# Tuning a minibinder against a fungal RNase III domain protein

The target is an RNase III domain-containing protein from leotiomyceta, possibly just one domain of it: MANSVDISSGPKSWSELPQPLPEHDMVELEHKVHSCEEVIGYNFKNKYLCFEALLTYSATVIHDGAELIVRKNDSLAIHGDAVLDVHLSSLWLKTGRSKEEYTTVRLEVAGIKNLAAICLDRGLDECAFLEERTWNLKSSHRARATLLKAVIGAVAQDTKLDTNVLGGLLFRLGFRHELLESRAE

The starting design is a 91-residue minibinder: GDSEEDNRRFYEQLLRIAEAFLRTTRRRERRLRELLQEFLDDLRRAGPGFSRRDLARFIRTLRRASPGASPSYPFIAEYLARFLARNPARR

Co-folded model of the target and the binder:
Amino acid sequence: MANSVDISSGPKSWSELPQPLPEHDMVELEHKVHSCEEVIGYNFKNKYLCFEALLTYSATVIHDGAELIVRKNDSLAIHGDAVLDVHLSSLWLKTGRSKEEYTTVRLEVAGIKNLAAICLDRGLDECAFLEERTWNLKSSHRARATLLKAVIGAVAQDTKLDTNVLGGLLFRLGFRHELLESRAE
Amino acid sequence: GDSEEDNRRFYEQLLRIAEAFLRTTRRRERRLRELLQEFLDDLRRAGPGFSRRDLARFIRTLRRASPGASPSYPFIAEYLARFLARNPARR
Repeated sequence: MANSVDISSGPKSWSELPQPLPEHDMVELEHKVHSCEEVIGYNFKNKYLCFEALLTYSATVIHDGAELIVRKNDSLAIHGDAVLDVHLSSLWLKTGRSKEEYTTVRLEVAGIKNLAAICLDRGLDECAFLEERTWNLKSSHRARATLLKAVIGAVAQDTKLDTNVLGGLLFRLGFRHELLESRAE
Repeated sequence: GDSEEDNRRFYEQLLRIAEAFLRTTRRRERRLRELLQEFLDDLRRAGPGFSRRDLARFIRTLRRASPGASPSYPFIAEYLARFLARNPARR
């Protein structure tokens, strides 16, 4: 079977797809997005950003008989990782602590293990679109960490990097550490 | 006739919608999943004979359960209410 060779038709972001989609596909999108919004306490203005964040694999969508490939969450996860770094370093700057102490914060708060734990404890992974054949109960810490970072990246895009919204989000999700707090006298 | 075709379309669309909600309801929402499965079973048993009144009854069930329950209850109830409004029984 020959694959499409149309270079312009490579994986698309969700917002690039023909609209509207069939009703049952919209039901899945809307309900998964709603569940994610409730988990994180943020309502997206552009719901398609949330949907892209929840895609753990490159999905296919059928529209007018054509098969379209939808981009998975990797780009948003890269963005979310950077947003988290800005957030943590901004808090650290206020403390006067050493850069070695900041390295400890990054490893413990932004490390794959903690990110995966937050994702699992909040049930965010249950909001995700998982490829059935590859999904199992042994989902890696990396996949869960990527999902959480992608959701953070999606909120950052939706808010145009509003630091108040992002700071509140990250605080609610549990991105806290003793070394980021002001020392009591 | 036209009524039979409308009832078949209503049934087929509702079946796909109910299946989508069951697939997308998180595993930890056990009670909601049980309600959706029971609804789906009732829908399949009735087939195209499943009435708009039966759907309205399920919507009320979800609404009565929604205080203090997951946010999915009112979300699903409102979606189904809009679907019902767009698909009234003829005359």

The site is largely helical. One target stretch presents acidic Glu23, Glu28, Glu30 and Glu38 alongside Val27, His31, Lys32 and His34, and a second runs from Leu120 to Cys127. The binder meets them with helix 1, the following loop and helix 4.

All structures and binding outcomes here are computed, with none measured in an assay. Each design mutates the running best and is compared with it.

## 1. What does Arg28→Lys/Arg86→Lys do?

Result: Predicted affinity is lower. In the binder's loop, Arg28 hydrogen-bonds to the target's Leu120 backbone and holds Glu126 through packing, a salt bridge and a backbone hydrogen bond. Lysine only grazes that region. On helix 4, Lys86 loses the salt bridge to target Glu23. Either loss could be responsible.

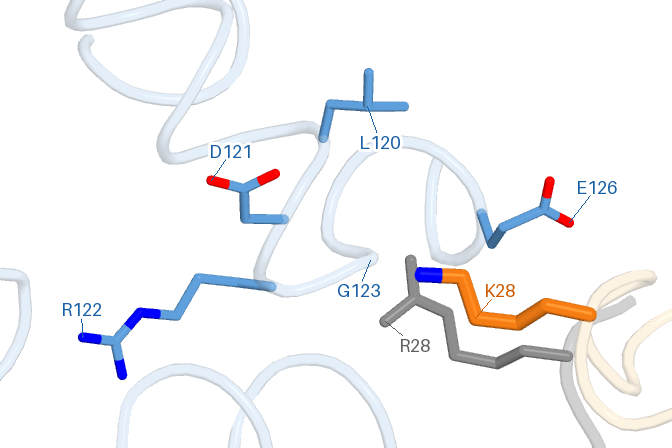
Arg28→Lys near target Leu120 and Glu126, with the old side chain gray, the new one orange and target residues blue. Only one of the repeated predictions is pictured each time, with dashes for its possible hydrogen bonds; the text follows the consensus of the predictions, so the two can differ.

## 2. How does Ile76→Val/Phe83→Tyr fare?

Result: The pair is predicted to be harmless, but brings no gain. On helix 4, the shorter Val76 keeps little of isoleucine's packing against target His31, and Tyr83 loses a faint touch on target Glu23. Neither contact seems essential.

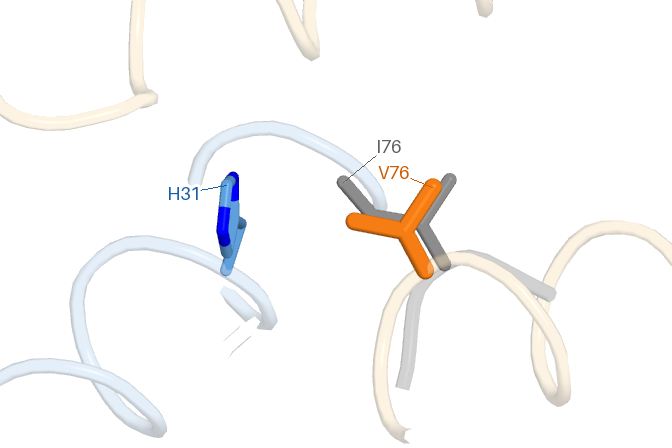
Ile76→Val beside target His31.

## 3. What comes of Arg23→Glu/Phe83→Tyr?

Result: This design is predicted to bind worse. Arg23, on binder helix 1, forms a salt bridge with target Glu28, whereas glutamate puts two negative charges close together. Binder Ile17 gains packing on target Glu23. Since Tyr83 was tolerated in design 2, the charge reversal is the likelier cause.

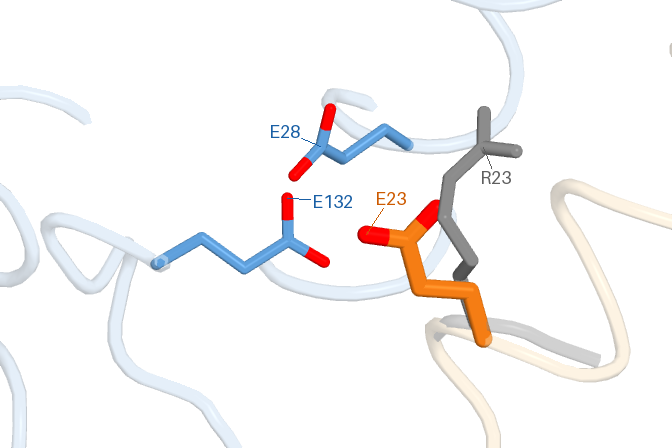
Arg23→Glu with target Glu28 and Glu132.

## 4. Does Glu29→Tyr change anything?

Result: Predicted affinity is about the same. Neither side chain at this loop position makes lasting contact with the target. Elsewhere, binder Arg26 gains a salt bridge to target Glu126, while binder Arg27 and Pro71 lose backbone hydrogen bonds to target Glu126 and His34. These shifts may offset each other.

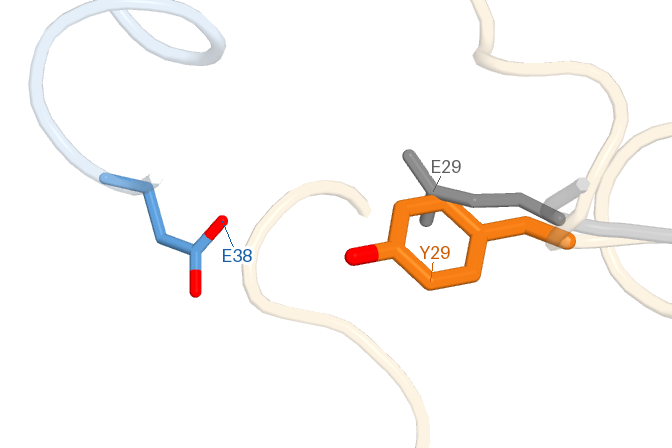
Glu29→Tyr with target Glu38.

## 5. What happens with Tyr79→Leu?

Result: The mutation is predicted to be harmful. From helix 4, Tyr79 packs against target Val27 and Glu23 and hydrogen-bonds to the latter. Leucine, shorter and lacking a hydroxyl, rests on target Glu30 instead. The binder also loses Ala20's packing on Val27 and Pro71's bond to His34, so the tyrosine may help seat both helices.

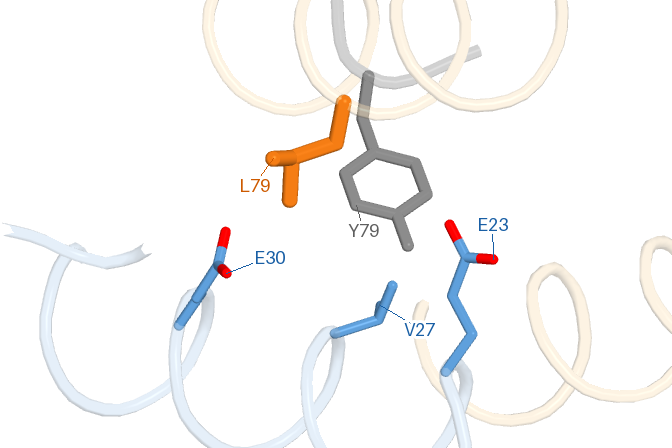
Tyr79→Leu among target Glu23, Val27 and Glu30.

## 6. Where does Tyr11→Phe/Leu43→Ile lead?

Result: Predicted binding is essentially unchanged. These positions, on binder helices 1 and 2, make no sustained target contact before or after, which fits the quiet outcome of two conservative swaps.

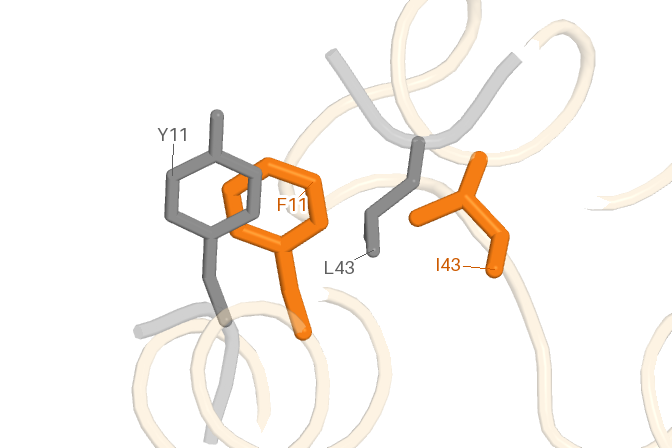
Tyr11→Phe/Leu43→Ile, with no target residue close enough to draw.

## 7. How does Phe21→Leu/Arg23→Glu compare?

Result: Predicted affinity drops. On helix 1, Leu21 packs against target Val27 and His31, as phenylalanine does. The binder's new Glu23 again faces target Glu28 in place of a salt bridge. Repulsion would explain both designs carrying this mutation, though it is never tested alone and the smaller leucine may contribute.

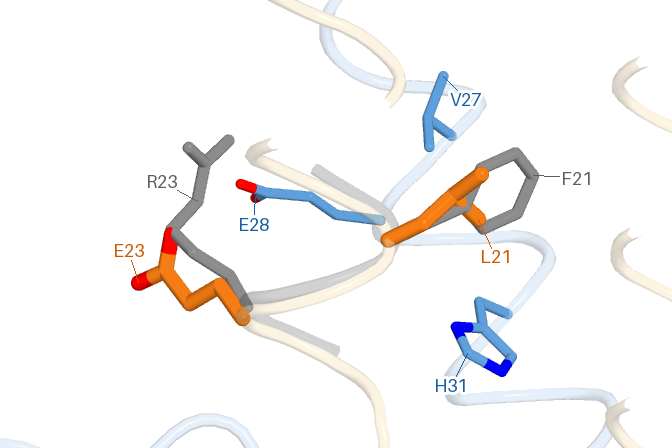
Phe21→Leu/Arg23→Glu with target Val27, Glu28 and His31.

## 8. What is the effect of Phe21→Tyr/Arg60→Glu?

Result: The design is predicted to bind better and becomes the running best, carrying both mutations forward. Tyr21 keeps an aromatic ring against target Val27 and His31, with no new hydrogen bond to the target. Position 60, on helix 3, makes no steady contact either way. The contacts don't explain the gain, and neither mutation can take sole credit.

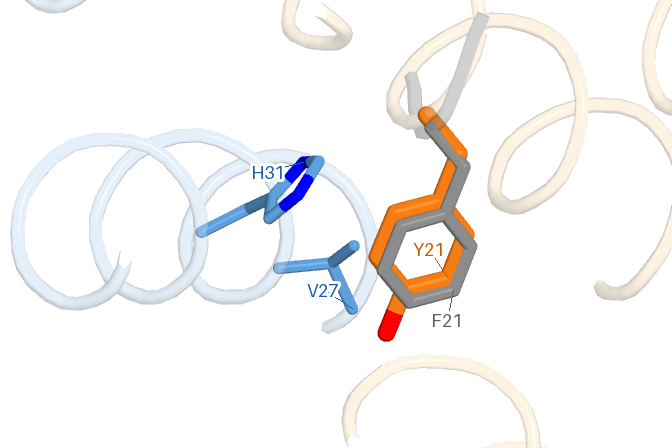
Phe21→Tyr beside target Val27 and His31.

## 9. What does Thr25→Ile/Phe75→Asn do?

Result: Predicted affinity is much lower. Before mutation, the loop's Thr25 only brushes target His31, while Phe75 on helix 4 lies against Glu30, His31 and His34. The mutant yields no reliable bound structure, so its contacts cannot be read. Replacing a broad ring with a small polar group is a plausible cause, but Ile25 may share the blame.

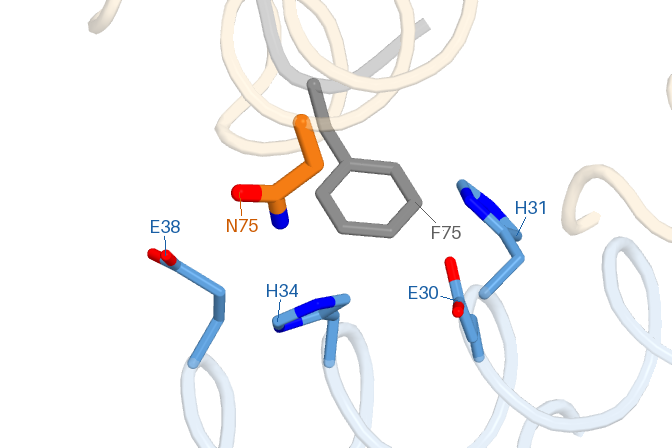
Phe75→Asn with target Glu30, His31, His34 and Glu38.

## 10. How does Arg86→Val fare?

Result: The swap is predicted to be harmless, and the running best stands. Valine gives up the salt bridge to target Glu23, while binder Ala20 gains packing on target Glu28. This bridge from the far end of helix 4 appears dispensable.

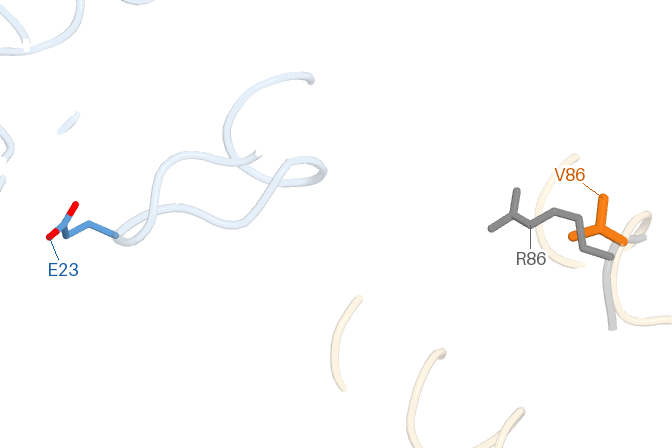
Arg86→Val with target Glu23.

## 11. What about Arg28→Lys alone?

Result: On its own, it is predicted to be harmful. Lysine keeps the positive charge but none of the loop residue's contacts with target Leu120 and Glu126. Arginine's flat guanidinium group can donate hydrogen bonds in several directions, which probably suits this mix of backbone and carboxylate. This mutation could also account for design 1.

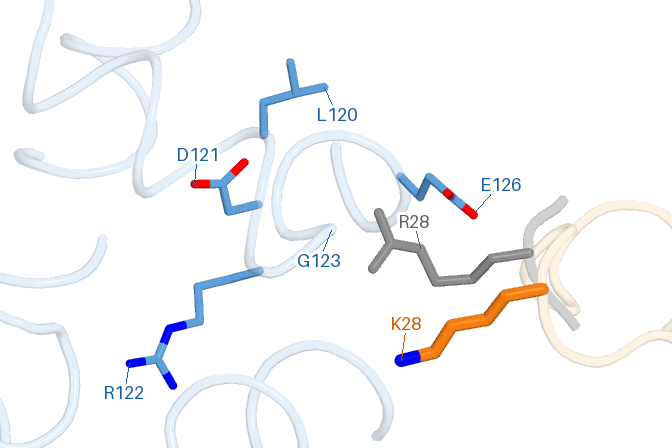
Arg28→Lys with target Leu120, Asp121, Arg122, Gly123 and Glu126.

## 12. What comes of Ile17→Lys?

Result: This design is predicted to bind far worse. In the running best, Ile17 on helix 1 only skims target Glu23 and Val27, and lysine still skims Val27. So small a contact change doesn't explain the loss. A charge may be costly beside nonpolar Val27, or isoleucine may support the binder's own fold.

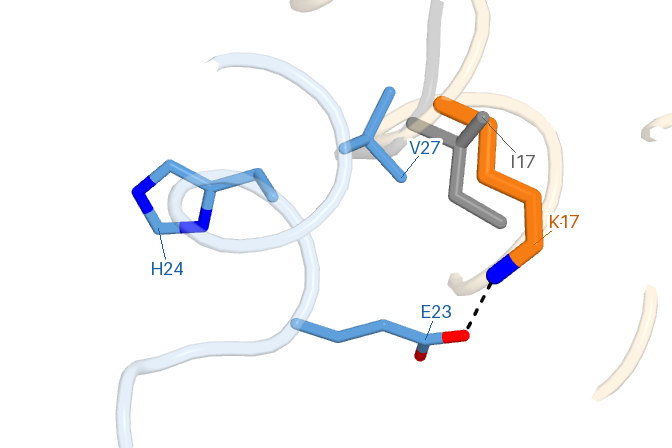
Ile17→Lys near target Glu23, His24 and Val27.

## 13. What happens with Phe75→Leu?

Result: Predicted affinity falls sharply. Leucine packs against the same target residues, Glu30, His31 and His34, so the contacts alone don't account for it. A flat aromatic face may fit the histidines in a way that a branched aliphatic chain cannot.

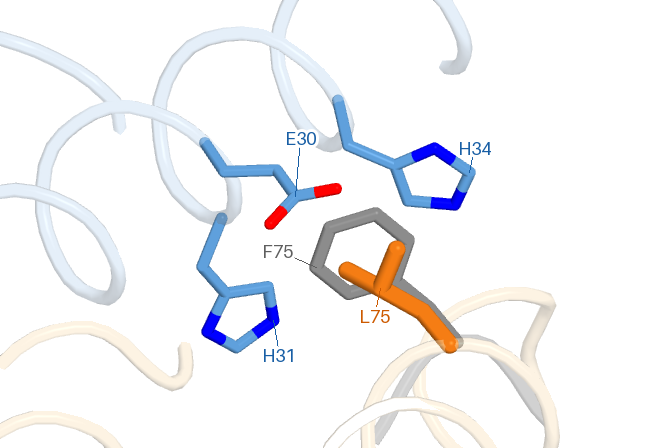
Phe75→Leu with target Glu30, His31 and His34.

## 14. Does Thr24→Ser change anything?

Result: The mutation is predicted to be helpful and is kept in the new running best. At the end of helix 1, serine retains threonine's hydrogen bond to target His31 and its packing on Glu28, His31 and Lys32. Binder Ile17, Ala20 and Arg26 gain packing on target Val27, Glu28 and Cys127, respectively. Removing a methyl group may let the helix settle closer.

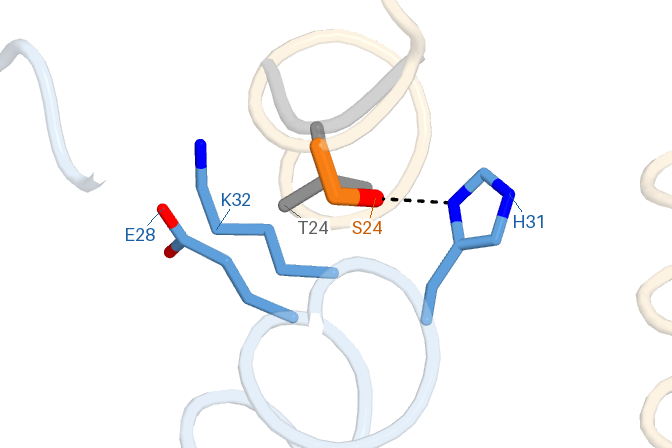
Thr24→Ser among target Glu28, His31 and Lys32.

## 15. How does Phe75→Val compare?

Result: Predicted binding is worse. Valine keeps packing on target His34 but loses Glu30 and His31. Binder Ile17 also loses its packing on target Val27, while Ala20 gains a contact with target His24. Every replacement tried at position 75 removes the ring and is predicted to bind worse, suggesting that aromatic shape matters here.

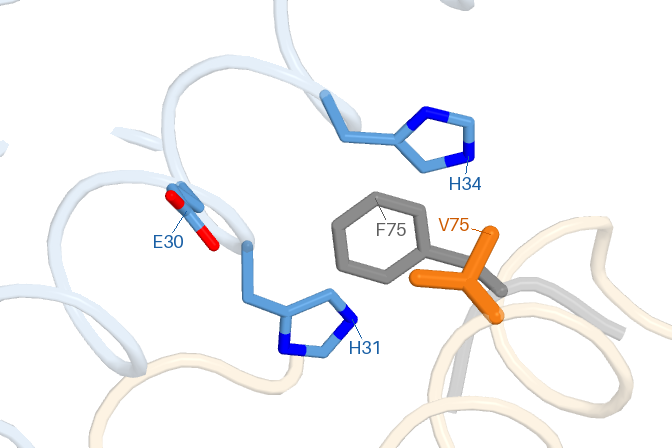
Phe75→Val with target Glu30, His31 and His34.

## The final design

The best overall is design 14, which carries Phe21→Tyr/Thr24→Ser/Arg60→Glu. It is predicted to bind far better than the start, with a confidently modelled interface.

Its sequence: GDSEEDNRRFYEQLLRIAEAYLRSTRRRERRLRELLQEFLDDLRRAGPGFSRRDLARFIETLRRASPGASPSYPFIAEYLARFLARNPARR

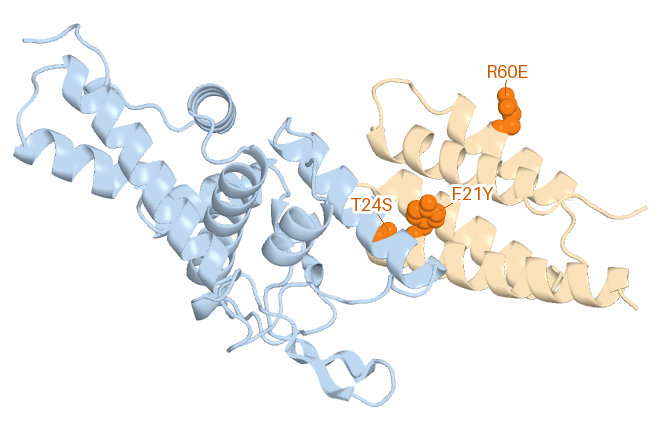
The whole final complex, with the target pale blue, the binder pale orange and side chains that differ from the start as orange spheres.

## What this target wants

The predictions favor aromatic side chains along the target's Val27, His31 and His34: binder Phe75 against the histidines, Tyr79 reaching Val27 and Glu23, and Tyr21 over Val27 and His31, though its benefit is inseparable from that of Glu60. They also favor a small hydroxyl at binder position 24 for His31, and nonpolar isoleucine at 17.

For the acidic residues, they favor arginine at binder position 28, gripping target Glu126 and the nearby backbone, and probably at 23, opposite target Glu28. Binder positions 11, 29, 43, 76, 83 and 86 tolerate the swaps in designs 2, 4, 6 and 10. The changes to avoid, by these predictions, are removing the rings at 75 or 79, putting lysine at 17 or 28, and placing an acid opposite the target's Glu28.